Designing an antibody Fv against a Brevibacillus PDC sensor domain

The target is a PDC sensor domain-containing protein from Brevibacillus.

Target sequence: MITSPPELLQSISQAWMEETDELEAVWLNQTNGDFLHSLPPAGIINAKRRPWFAGALQDELYISAPYVSAITKRPCVTISILLKDSDGTPQGILGTDIRCHMI

Starting Fv, numbered sequentially along each chain: VH: EVQLVESGGGLVQPGGSLRLSCAASGFTFSDYAIHWVRQAPGKGLEWVAVVDGRSGGTNYADSVKGRFTISADTSKNTAYLQMNSLRAEDTAVYYCSRSPIFIGDYLDYWGQGTLVTVSS VL: DIQMTQSPSSLSASVGDRVTITCRASQDTDTYPAWYQQKPGKAPKLLIYSDDNLQSGVPSRFSGSRSGTDFTLTISSLQPEDFATYYCQQFDEDTYIFTFGQGTKVEIK

The two are predicted to dock like this:
């Protein structure tokens, strides 16, 4: 279970997004799917049904097919990874949406 | 406190133009998309258009494409609906509403609505 | 384009009755339907989002459920203040289009 302070998660994610122009969103889920953090704020409480959550939980790395967003008109991809402790026990899912140049 | 306040409704002739405003407050504008949803008298809800508060990206219902333009001014926390080539079937109460831009598939807050009447 | 077929178009029920309203999506999607309540002369109000989550301030007698492309709003014990029209709504993330059902008017008899 991830127990980082909310203020620290906000500071780190905000700095990352400011530093990396292509980063459209960044988030962290507990292994039960609950959002621990999201920037921008997520519209749902639990991500259990999202392909990027189940995919990372099953395969440790999920990369979506590239697609053109119907609203932004830009190519993008979702990447998520399984976070594990030193024993290999799942601890959470880190996810990102990344704007792409050529896909 | 989240608030959305529509303005700019009124009576207009067919073929005319009208601009609606949706003034937003109580939330970070760039975390949300602003929508227009209309309701003709005695009828159901019809989604009209959306503008993403971060990217400025837009989309429209087929019934209004080419005639309506939605936009946002993030410095004023305001979305606009420019309605051109108005028709009688555009007569409705126009509501603005919002959705989260990240995993946002619902409209959580709504304004009071502004009436647009298109009549000779 | 996803169509939402809502039924019934209207119903009459007594205070205390269990009421169900159904929406059927023309295609399966990965997104969750939402439900709205609208009283005469008022703006719609979100009731249910992401399947069965209640919006803040919504009484627990309201619930949502899903079976495939069939979505159901249930009022477990109808109250006088529940006179309203109810709408379901689907989001198509591939086209970024929102679609409402035709509405169900609930009248107390």
């Amino acid at each position: 279970m991830i127990t980082s302070p909310p203020e620290l998660l906000q500071s780190i994610s905000q700095a990352w997004m400011e530093e990396t122009d292509e980063l459209e969103a960044v988030w962290l889920n507990q292994t039960n799917g609950d959002f621990l953090h999201s920037l921008p704020p997520a519209g749902i409480i639990n991500a259990k049904r999202r392909p990027w959550f189940a995919g990372a939980l099953q395969d440790e790395l999920y990369i979506s097919a590239p697609y053109v967003s119907a609203i932004t008109k830009r190519p993008c991809v979702t990447i998520s990874i399984l976070l594990k402790d030193s024993d290999g026990t799942p601890q959470g899912i880190l996810g990102t949406d990344i704007r792409c140049h050529m896909i | 406190e989240v608030q959305l306040v529509e303005s700019g409704g009124g009576l207009v002739q067919p073929g005319g133009s009208l601009r609606l405003s949706c003034a937003a407050s109580g939330f970070t504008f760039s975390d949300y998309a602003i929508h227009w949803v209309r309701q003709a008298p005695g009828k159901g809800l019809e989604w009209v258009a959306v503008v993403d508060g971060r990217s400025g990206g837009t989309n429209y219902a087929d019934s209004v494409k080419g005639r309506f333009t939605i936009s946002a001014d993030t410095s004023k926390n305001t979305a606009y609906l420019q309605m051109n080539s108005l028709r009688a079937e555009d007569t409705a109460v126009y509501y603005c509403s919002r959705s989260p831009i990240f995993i946002g598939d619902y409209l959580d807050y709504w304004g009071q609505g502004t009436l647009v009447t298109v009549s000779s | 384009d996803i169509q939402m077929t809502q039924s019934p178009s209207s119903l009459s029920a007594s205070v205390g009755d269990r009421v169900t309203i159904t929406c059927r999506a023309s295609q399966d999607t990965d997104t969750y339907p939402a439900w709205y309540q609208q009283k005469p002369g008022k703006a719609p109000k979100l009731l249910i989002y992401s399947d069965d989550n209640l919006q803040s301030g919504v009484p627990s007698r309201f619930s949502g459920s899903r079976s495939g492309t069939d979505f159901t709003l249930t009022i477990s014990s109808l109250q006088p203040e529940d006179f309203a029209t109810y709408y379901c709504q689907q989001f198509d993330e591939d086209t970024y289009i929102f679609t409402f059902g035709q509405g169900t008017k609930v009248e107390i008899k």

All the structures and binding effects that follow are computed, and none has been measured.

Heavy-chain F102 nestles against target W27, F35, S38, P40, P41 and A42, and forms a backbone hydrogen bond with target G43. What happens with the edit F102L? The variant is predicted to bind worse, so the starting design remains the reference, the best design so far and the base for the next edit. No reliable bound structure emerges, but leucine may be too small to cover the surface that the flat ring covered.

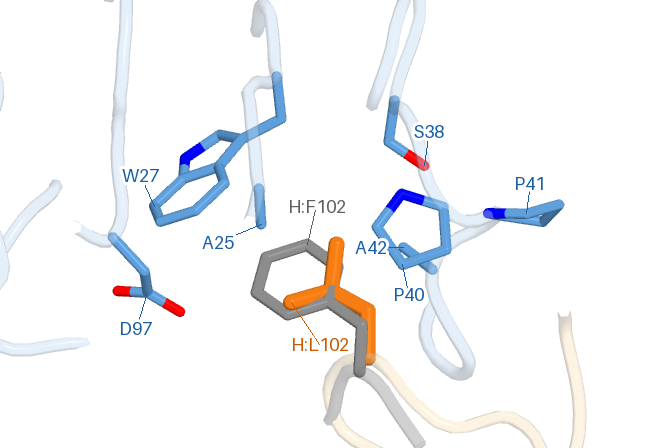
Heavy-chain F102L, with the old side chain in gray, the new one in orange and target residues including W27, P40 and A42 in blue. Only one of the repeated predictions is pictured each time, with dashes for its possible hydrogen bonds; a bond that most other predictions lack is treated as absent in the text.

Light-chain Y32 rests on target R49. What if Y32G removes its side chain? Predicted affinity hardly moves, and the reference stays. Glycine makes no lasting contact, while heavy-chain I103 gains a backbone hydrogen bond with target G43. In this design, the tyrosine's contact seems either minor or easily offset.

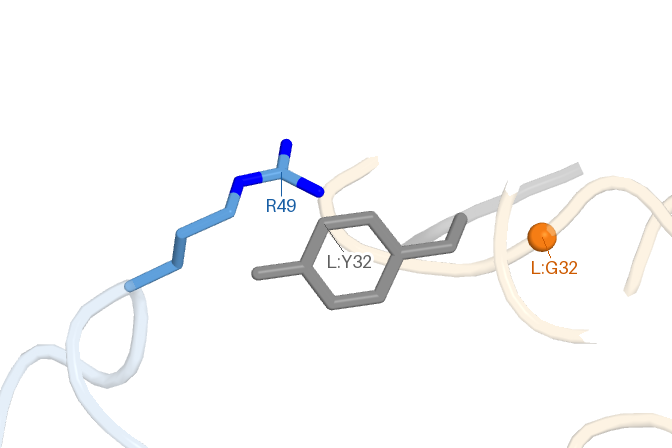
Light-chain Y32G beside target R49.

Heavy-chain Y106 lies against target G43 and hydrogen-bonds to its backbone, while light-chain D94 just grazes target A70. How do Y106S and D94K fare together? Predicted affinity rises, and this variant becomes the reference. The serine has no stable contact, and the lysine still only grazes target A70. The gains appear elsewhere: heavy-chain I103 forms a backbone hydrogen bond with target G43, light-chain D30 meets target P51, and light-chain Y32 meets target I44. Removing a bulky ring may let neighboring loops settle closer, though neither edit can be credited alone.

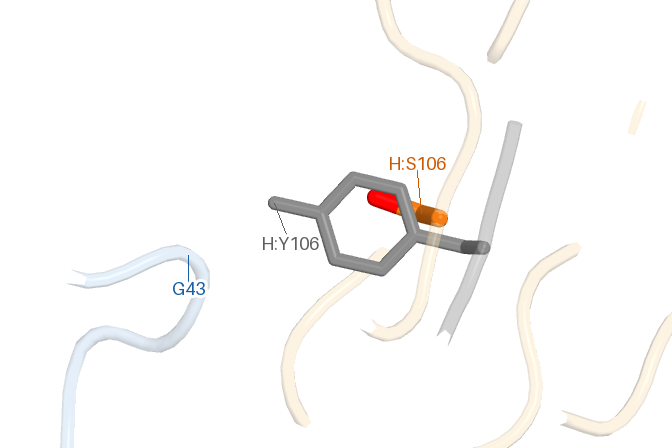
Heavy-chain Y106S beside target G43.

In this reference, heavy-chain F102 occupies the patch around target W27 and P40, light-chain D30 touches target P51, and light-chain S50 touches target I44 while hydrogen-bonding to the backbone of target I45. What follows from F102V, D30A and S50T? Predicted affinity falls steeply, and the edits are dropped. The variant cannot be placed on the target with confidence. Losing the aromatic ring is a plausible cause, given the leucine result, but the light-chain edits may contribute.

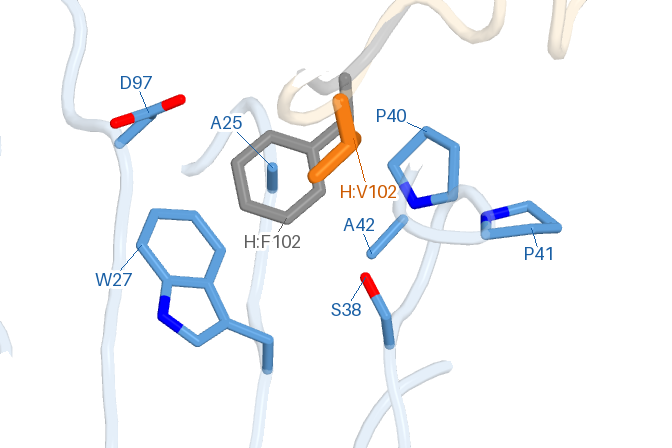
Heavy-chain F102V among target A25, W27, P40 and A42.

Heavy-chain R54 hydrogen-bonds to the backbone of target E24. Light-chain Y32 now lies against target I44 and R49 and bonds to the backbone of target N46, and light-chain Y49 touches target I45. What do R54I, Y32H and Y49F do? The variant is predicted to bind far worse, so the reference holds. The isoleucine has no steady partner, the histidine shifts to touch and hydrogen-bond with target R50, and the phenylalanine contacts target I44 and I45. Light-chain S50 loses its hold on those same isoleucines. The lost bonds to the target backbone probably outweigh new contacts from heavy-chain V50 and D52 to target I71.

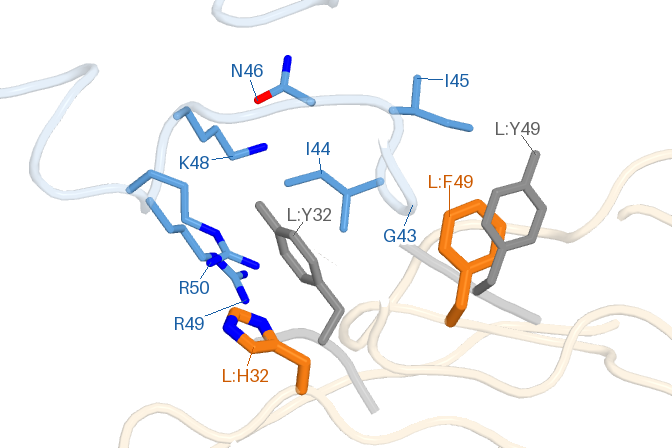
Light-chain Y32H and Y49F near target I44, I45, N46, R49 and R50.

Heavy-chain I101 leans on target P40, and light-chain E93 forms a salt bridge with target R50. How does the Fv respond to I101K with E93T? The pair is predicted to be severely damaging and is not kept. With no dependable structure, we can only suspect the chemistry: one edit puts a charge at a nonpolar contact, and the other takes away an arginine's acidic partner.

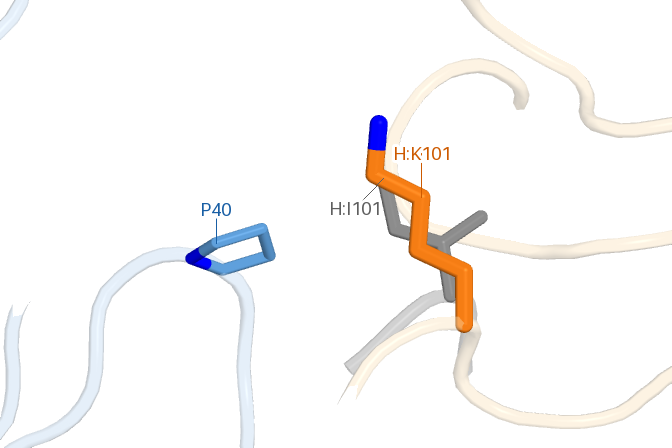
Heavy-chain I101K beside target P40.

Light-chain D30 touches target P51. What does an aromatic ring do here, in D30Y? The edit is predicted to be tolerated, with no clear gain, and the reference is unchanged. The contact with proline gives way to a backbone hydrogen bond with target R50. Heavy-chain T58 gains backbone hydrogen bonds with target I71 and K73, and heavy-chain I103 reaches target F35. Added contacts evidently need not raise predicted affinity.

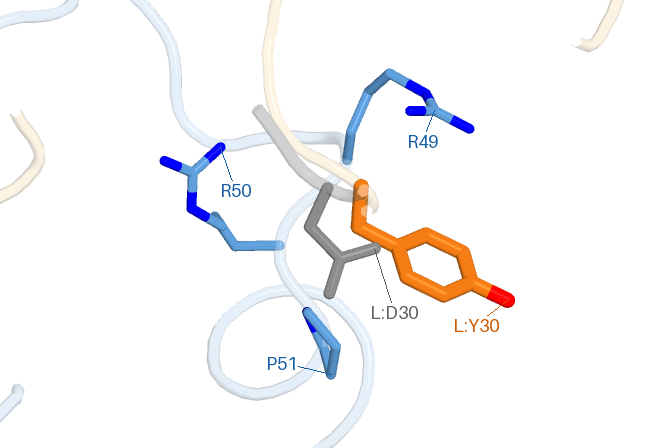
Light-chain D30Y near target R49, R50 and P51.

Heavy-chain I103 touches target I44 and bonds to the backbone of target G43, while light-chain Y96 rests on target A70 and I71. What if I103L and Y96F accompany light-chain D30Y, next to target P51? This variant is predicted to bind better, and all three edits enter the reference. The leucine keeps the old contacts and adds target A42 and F35, the latter released by heavy-chain F102. Light-chain Y30 touches target P51 and makes a backbone hydrogen bond with target R50, and light-chain F96 keeps the tyrosine's partners. Heavy-chain D105 now touches target I44 and forms a salt bridge with target R50, which light-chain T31 also reaches. Leucine's different branching may suit this hydrophobic patch, but its effect is not isolated.

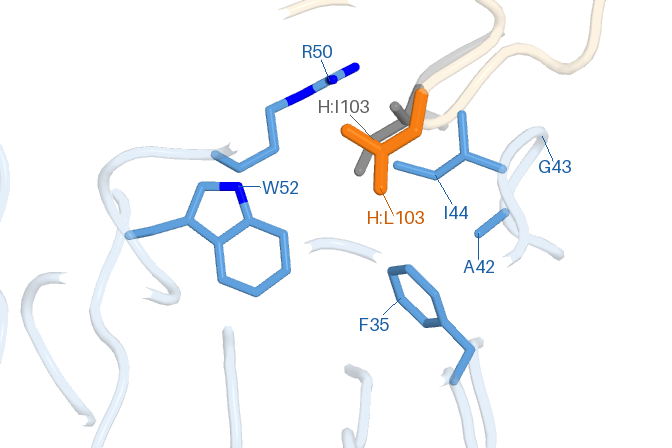
Heavy-chain I103L among target F35, A42, G43 and I44.

Heavy-chain V50 brushes target I71, light-chain T31 contacts target R50, and light-chain S50 touches target I44 and bonds to the backbone of target I45. What comes of the more hydrophobic set V50I, T31V and S50A? Predicted affinity decreases, and the reference stands. The isoleucine adds no contact, the valine scarcely reaches target R50, and the alanine keeps its packing but loses the hydrogen bond. Heavy-chain L103 and light-chain Y30 also lose their backbone bonds, and heavy-chain D105 leaves target I44. One or both of the removed hydroxyls may have helped align the loops.

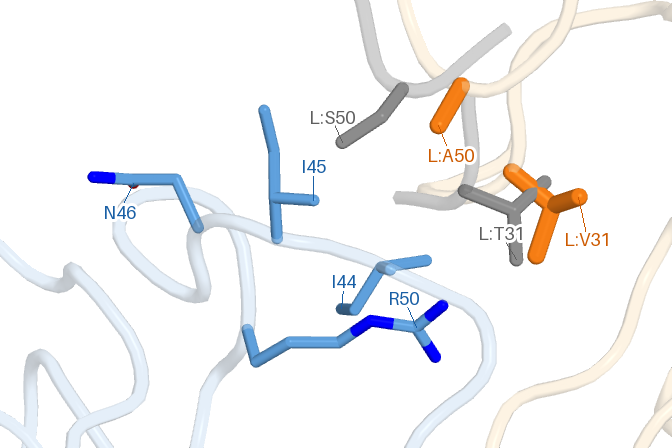
Light-chain S50A and T31V near target I44, I45 and R50.

Heavy-chain D52 and G57 lie just within reach of target I71, with the aspartate also skimming target T72. What happens with D52S and G57S? The variant is predicted to bind much worse and is set aside. Heavy-chain S52 still brushes target I71, and heavy-chain S57 gains packing against target T72 and a hydrogen bond to its backbone. These contacts do not explain the loss; the loop's shape may depend on the glycine or the aspartate.

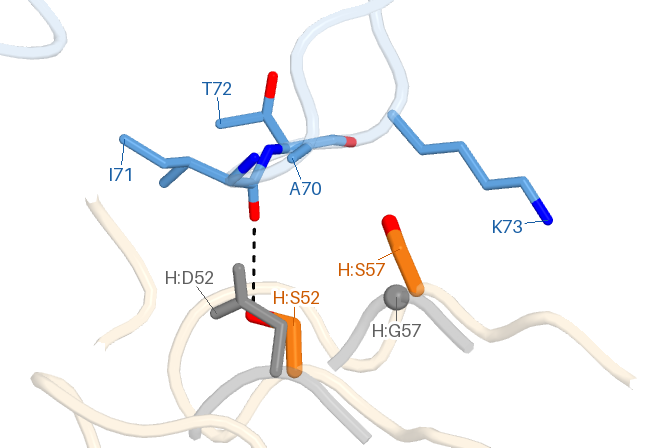
Heavy-chain G57S and D52S near target I71, T72 and K73.

Heavy-chain F102 now sits against target A25, W27, P40 and A42, still bonded to the backbone of target G43. What does adding a hydroxyl, through F102Y, do? Predicted affinity falls sharply, so phenylalanine stays. Tyrosine keeps the same contacts, but light-chain T31 loses its packing against target R50, and light-chain S50 against target I44. The hydroxyl may be costly to bury, or may nudge the Fv out of position.

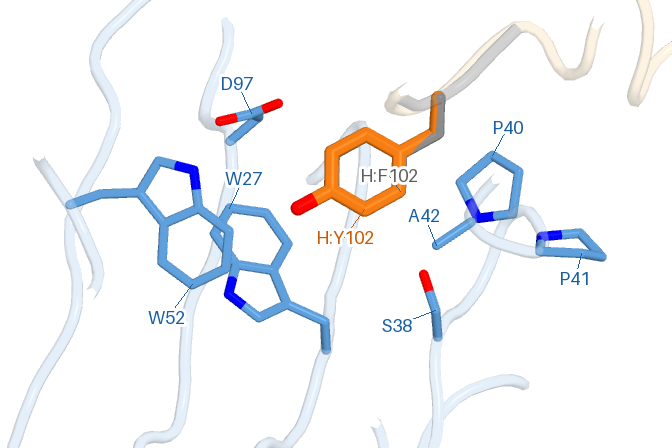
Heavy-chain F102Y among target W27, P40, A42, W52 and D97.

Heavy-chain P100 touches target G43. How does the loop take P100Y? The edit is predicted to be advantageous and joins the reference. Tyrosine spreads across target P41, A42 and G43, and since it is the only edit, the gain belongs to it. A broad ring probably covers this run of small residues better than proline does.

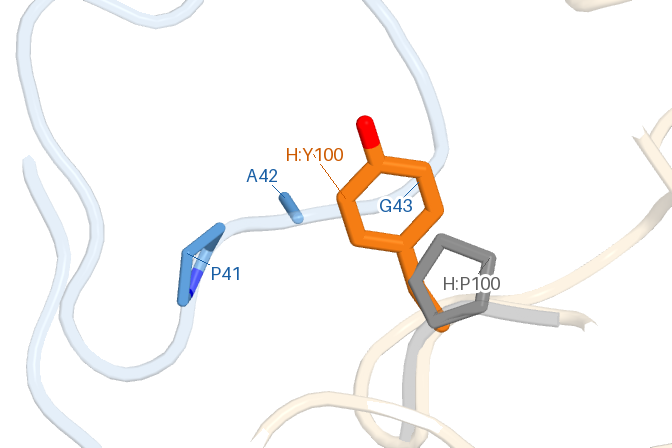
Heavy-chain P100Y beside target P41, A42 and G43.

Light-chain Y49, a framework residue, leans on target I45. What does Y49F do by itself? Predicted affinity is about level, and the reference keeps tyrosine. Phenylalanine makes the same contact, so the hydroxyl appears dispensable. This suggests that the earlier loss involving this edit owed more to heavy-chain R54I or light-chain Y32H, although the background differed.

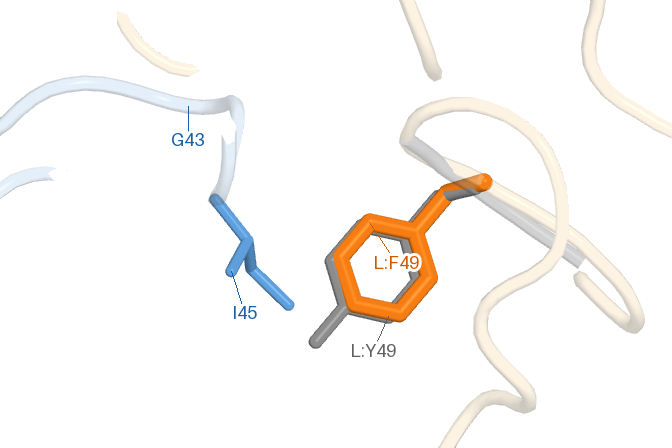
Light-chain Y49F near target G43 and I45.

Light-chain T31 contacts target R50, and light-chain F96 covers target A70 and I71. What about T31S together with the reversal F96Y? They are predicted to be tolerated without benefit, and neither is carried forward. Serine only skims the arginine, tyrosine retains the ring's contacts, and heavy-chain L103 loses its backbone bond with target G43. Either aromatic ring seems to serve at light-chain position 96.

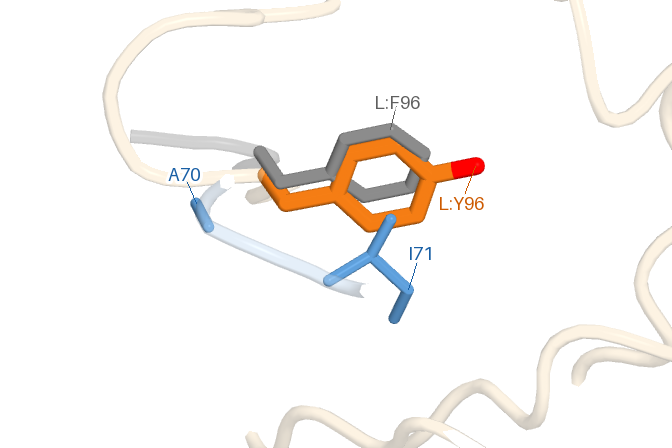
Light-chain F96Y beside target A70 and I71.

Heavy-chain I101 touches target P40, heavy-chain L103 lies on target F35 and I44, and light-chain Y32 spans target I44, N46 and R49, bonding to the asparagine's backbone. Where do I101Y, L103F and Y32K lead? Predicted affinity decreases greatly, leaving the reference in place. Heavy-chain Y101 stays on target P40, and heavy-chain F103 reaches further, adding target W27, A42, R50 and W52. The lysine, however, only grazes target N46, and heavy-chain S55 and light-chain T31 and S50 lose packing contacts. The larger ring at heavy-chain position 103 may displace its neighbors, or lysine may sit poorly near the target's arginines.

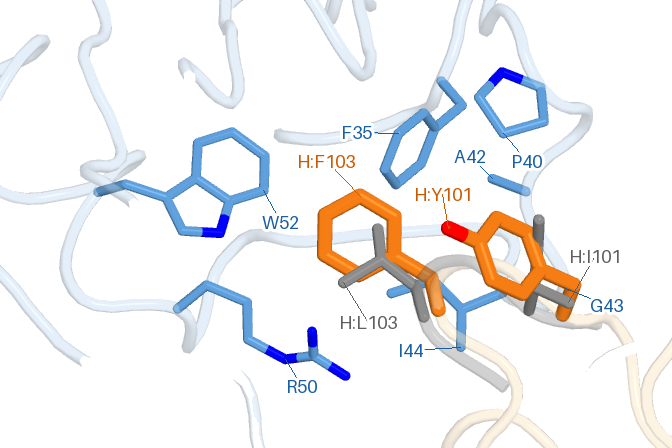
Heavy-chain L103F and I101Y among target F35, P40, I44, R50 and W52.

With heavy-chain L103 on target F35 and I44, light-chain Y49 on target I45, and light-chain D51 just reaching target K48, what do L103A, Y49R and D51R do? The variant is predicted to bind far worse and is discarded. Its placement on the target is uncertain. Alanine probably leaves the hydrophobic patch underfilled, and the arginines may be repelled by target K48, R49 and R50, but these effects cannot be separated.

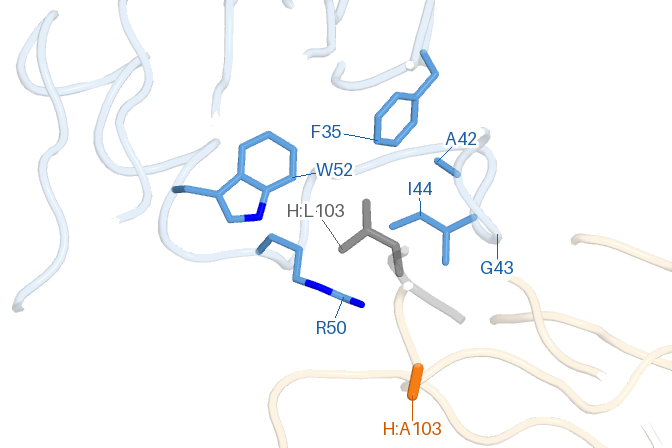
Heavy-chain L103A, laid onto the reference's pose, near target F35, G43 and I44.

The best design overall carries heavy-chain P100Y, I103L and Y106S with light-chain D30Y, D94K and Y96F. It is predicted to bind far better than the starting Fv, and its interface is modelled with confidence.

Final sequence: VH: EVQLVESGGGLVQPGGSLRLSCAASGFTFSDYAIHWVRQAPGKGLEWVAVVDGRSGGTNYADSVKGRFTISADTSKNTAYLQMNSLRAEDTAVYYCSRSYIFLGDSLDYWGQGTLVTVSS VL: DIQMTQSPSSLSASVGDRVTITCRASQDTYTYPAWYQQKPGKAPKLLIYSDDNLQSGVPSRFSGSRSGTDFTLTISSLQPEDFATYYCQQFDEKTFIFTFGQGTKVEIK

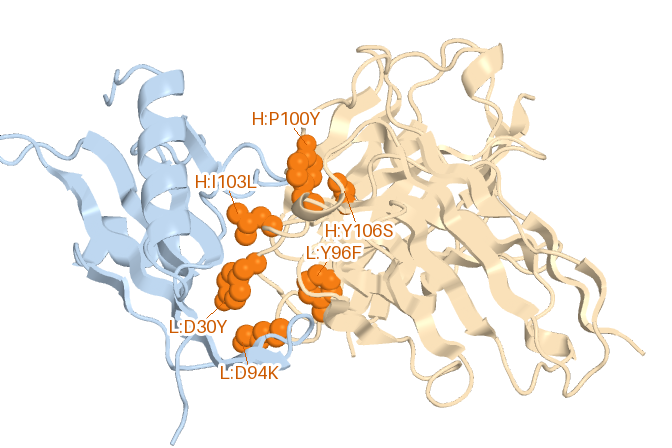
The whole final complex, with the target in pale blue, the Fv in pale orange and the side chains that differ from the start as orange spheres.

So what does this target want from a binder? The predictions favor a hydrophobic third heavy-chain loop laid along target P40 to I44, with backbone hydrogen bonds to target G43. The clearest evidence, from single edits, supports tyrosine at heavy-chain position 100 and phenylalanine at 102, where both leucine and tyrosine lower predicted affinity. Combined edits point less firmly to medium aliphatic side chains at heavy-chain 101 and 103, and a small one at 106.

Around that core, the predictions favor hydrogen bonds to the backbone of target I45 and N46, supplied by light-chain S50 and Y32, although that tyrosine was dispensable in the starting design. Acidic residues face the target's arginines: light-chain D28 pairs with target R49, and light-chain E93 and heavy-chain D105 with target R50. Light-chain positions 49 and 96 accept phenylalanine or tyrosine against target I45 and I71, respectively.

The main thing to avoid is replacing heavy-chain F102. More tentatively, the predictions disfavor adding positive charge near target K48 to R50, stripping the hydroxyls from light-chain T31 and S50, and changing heavy-chain D52 and G57 together.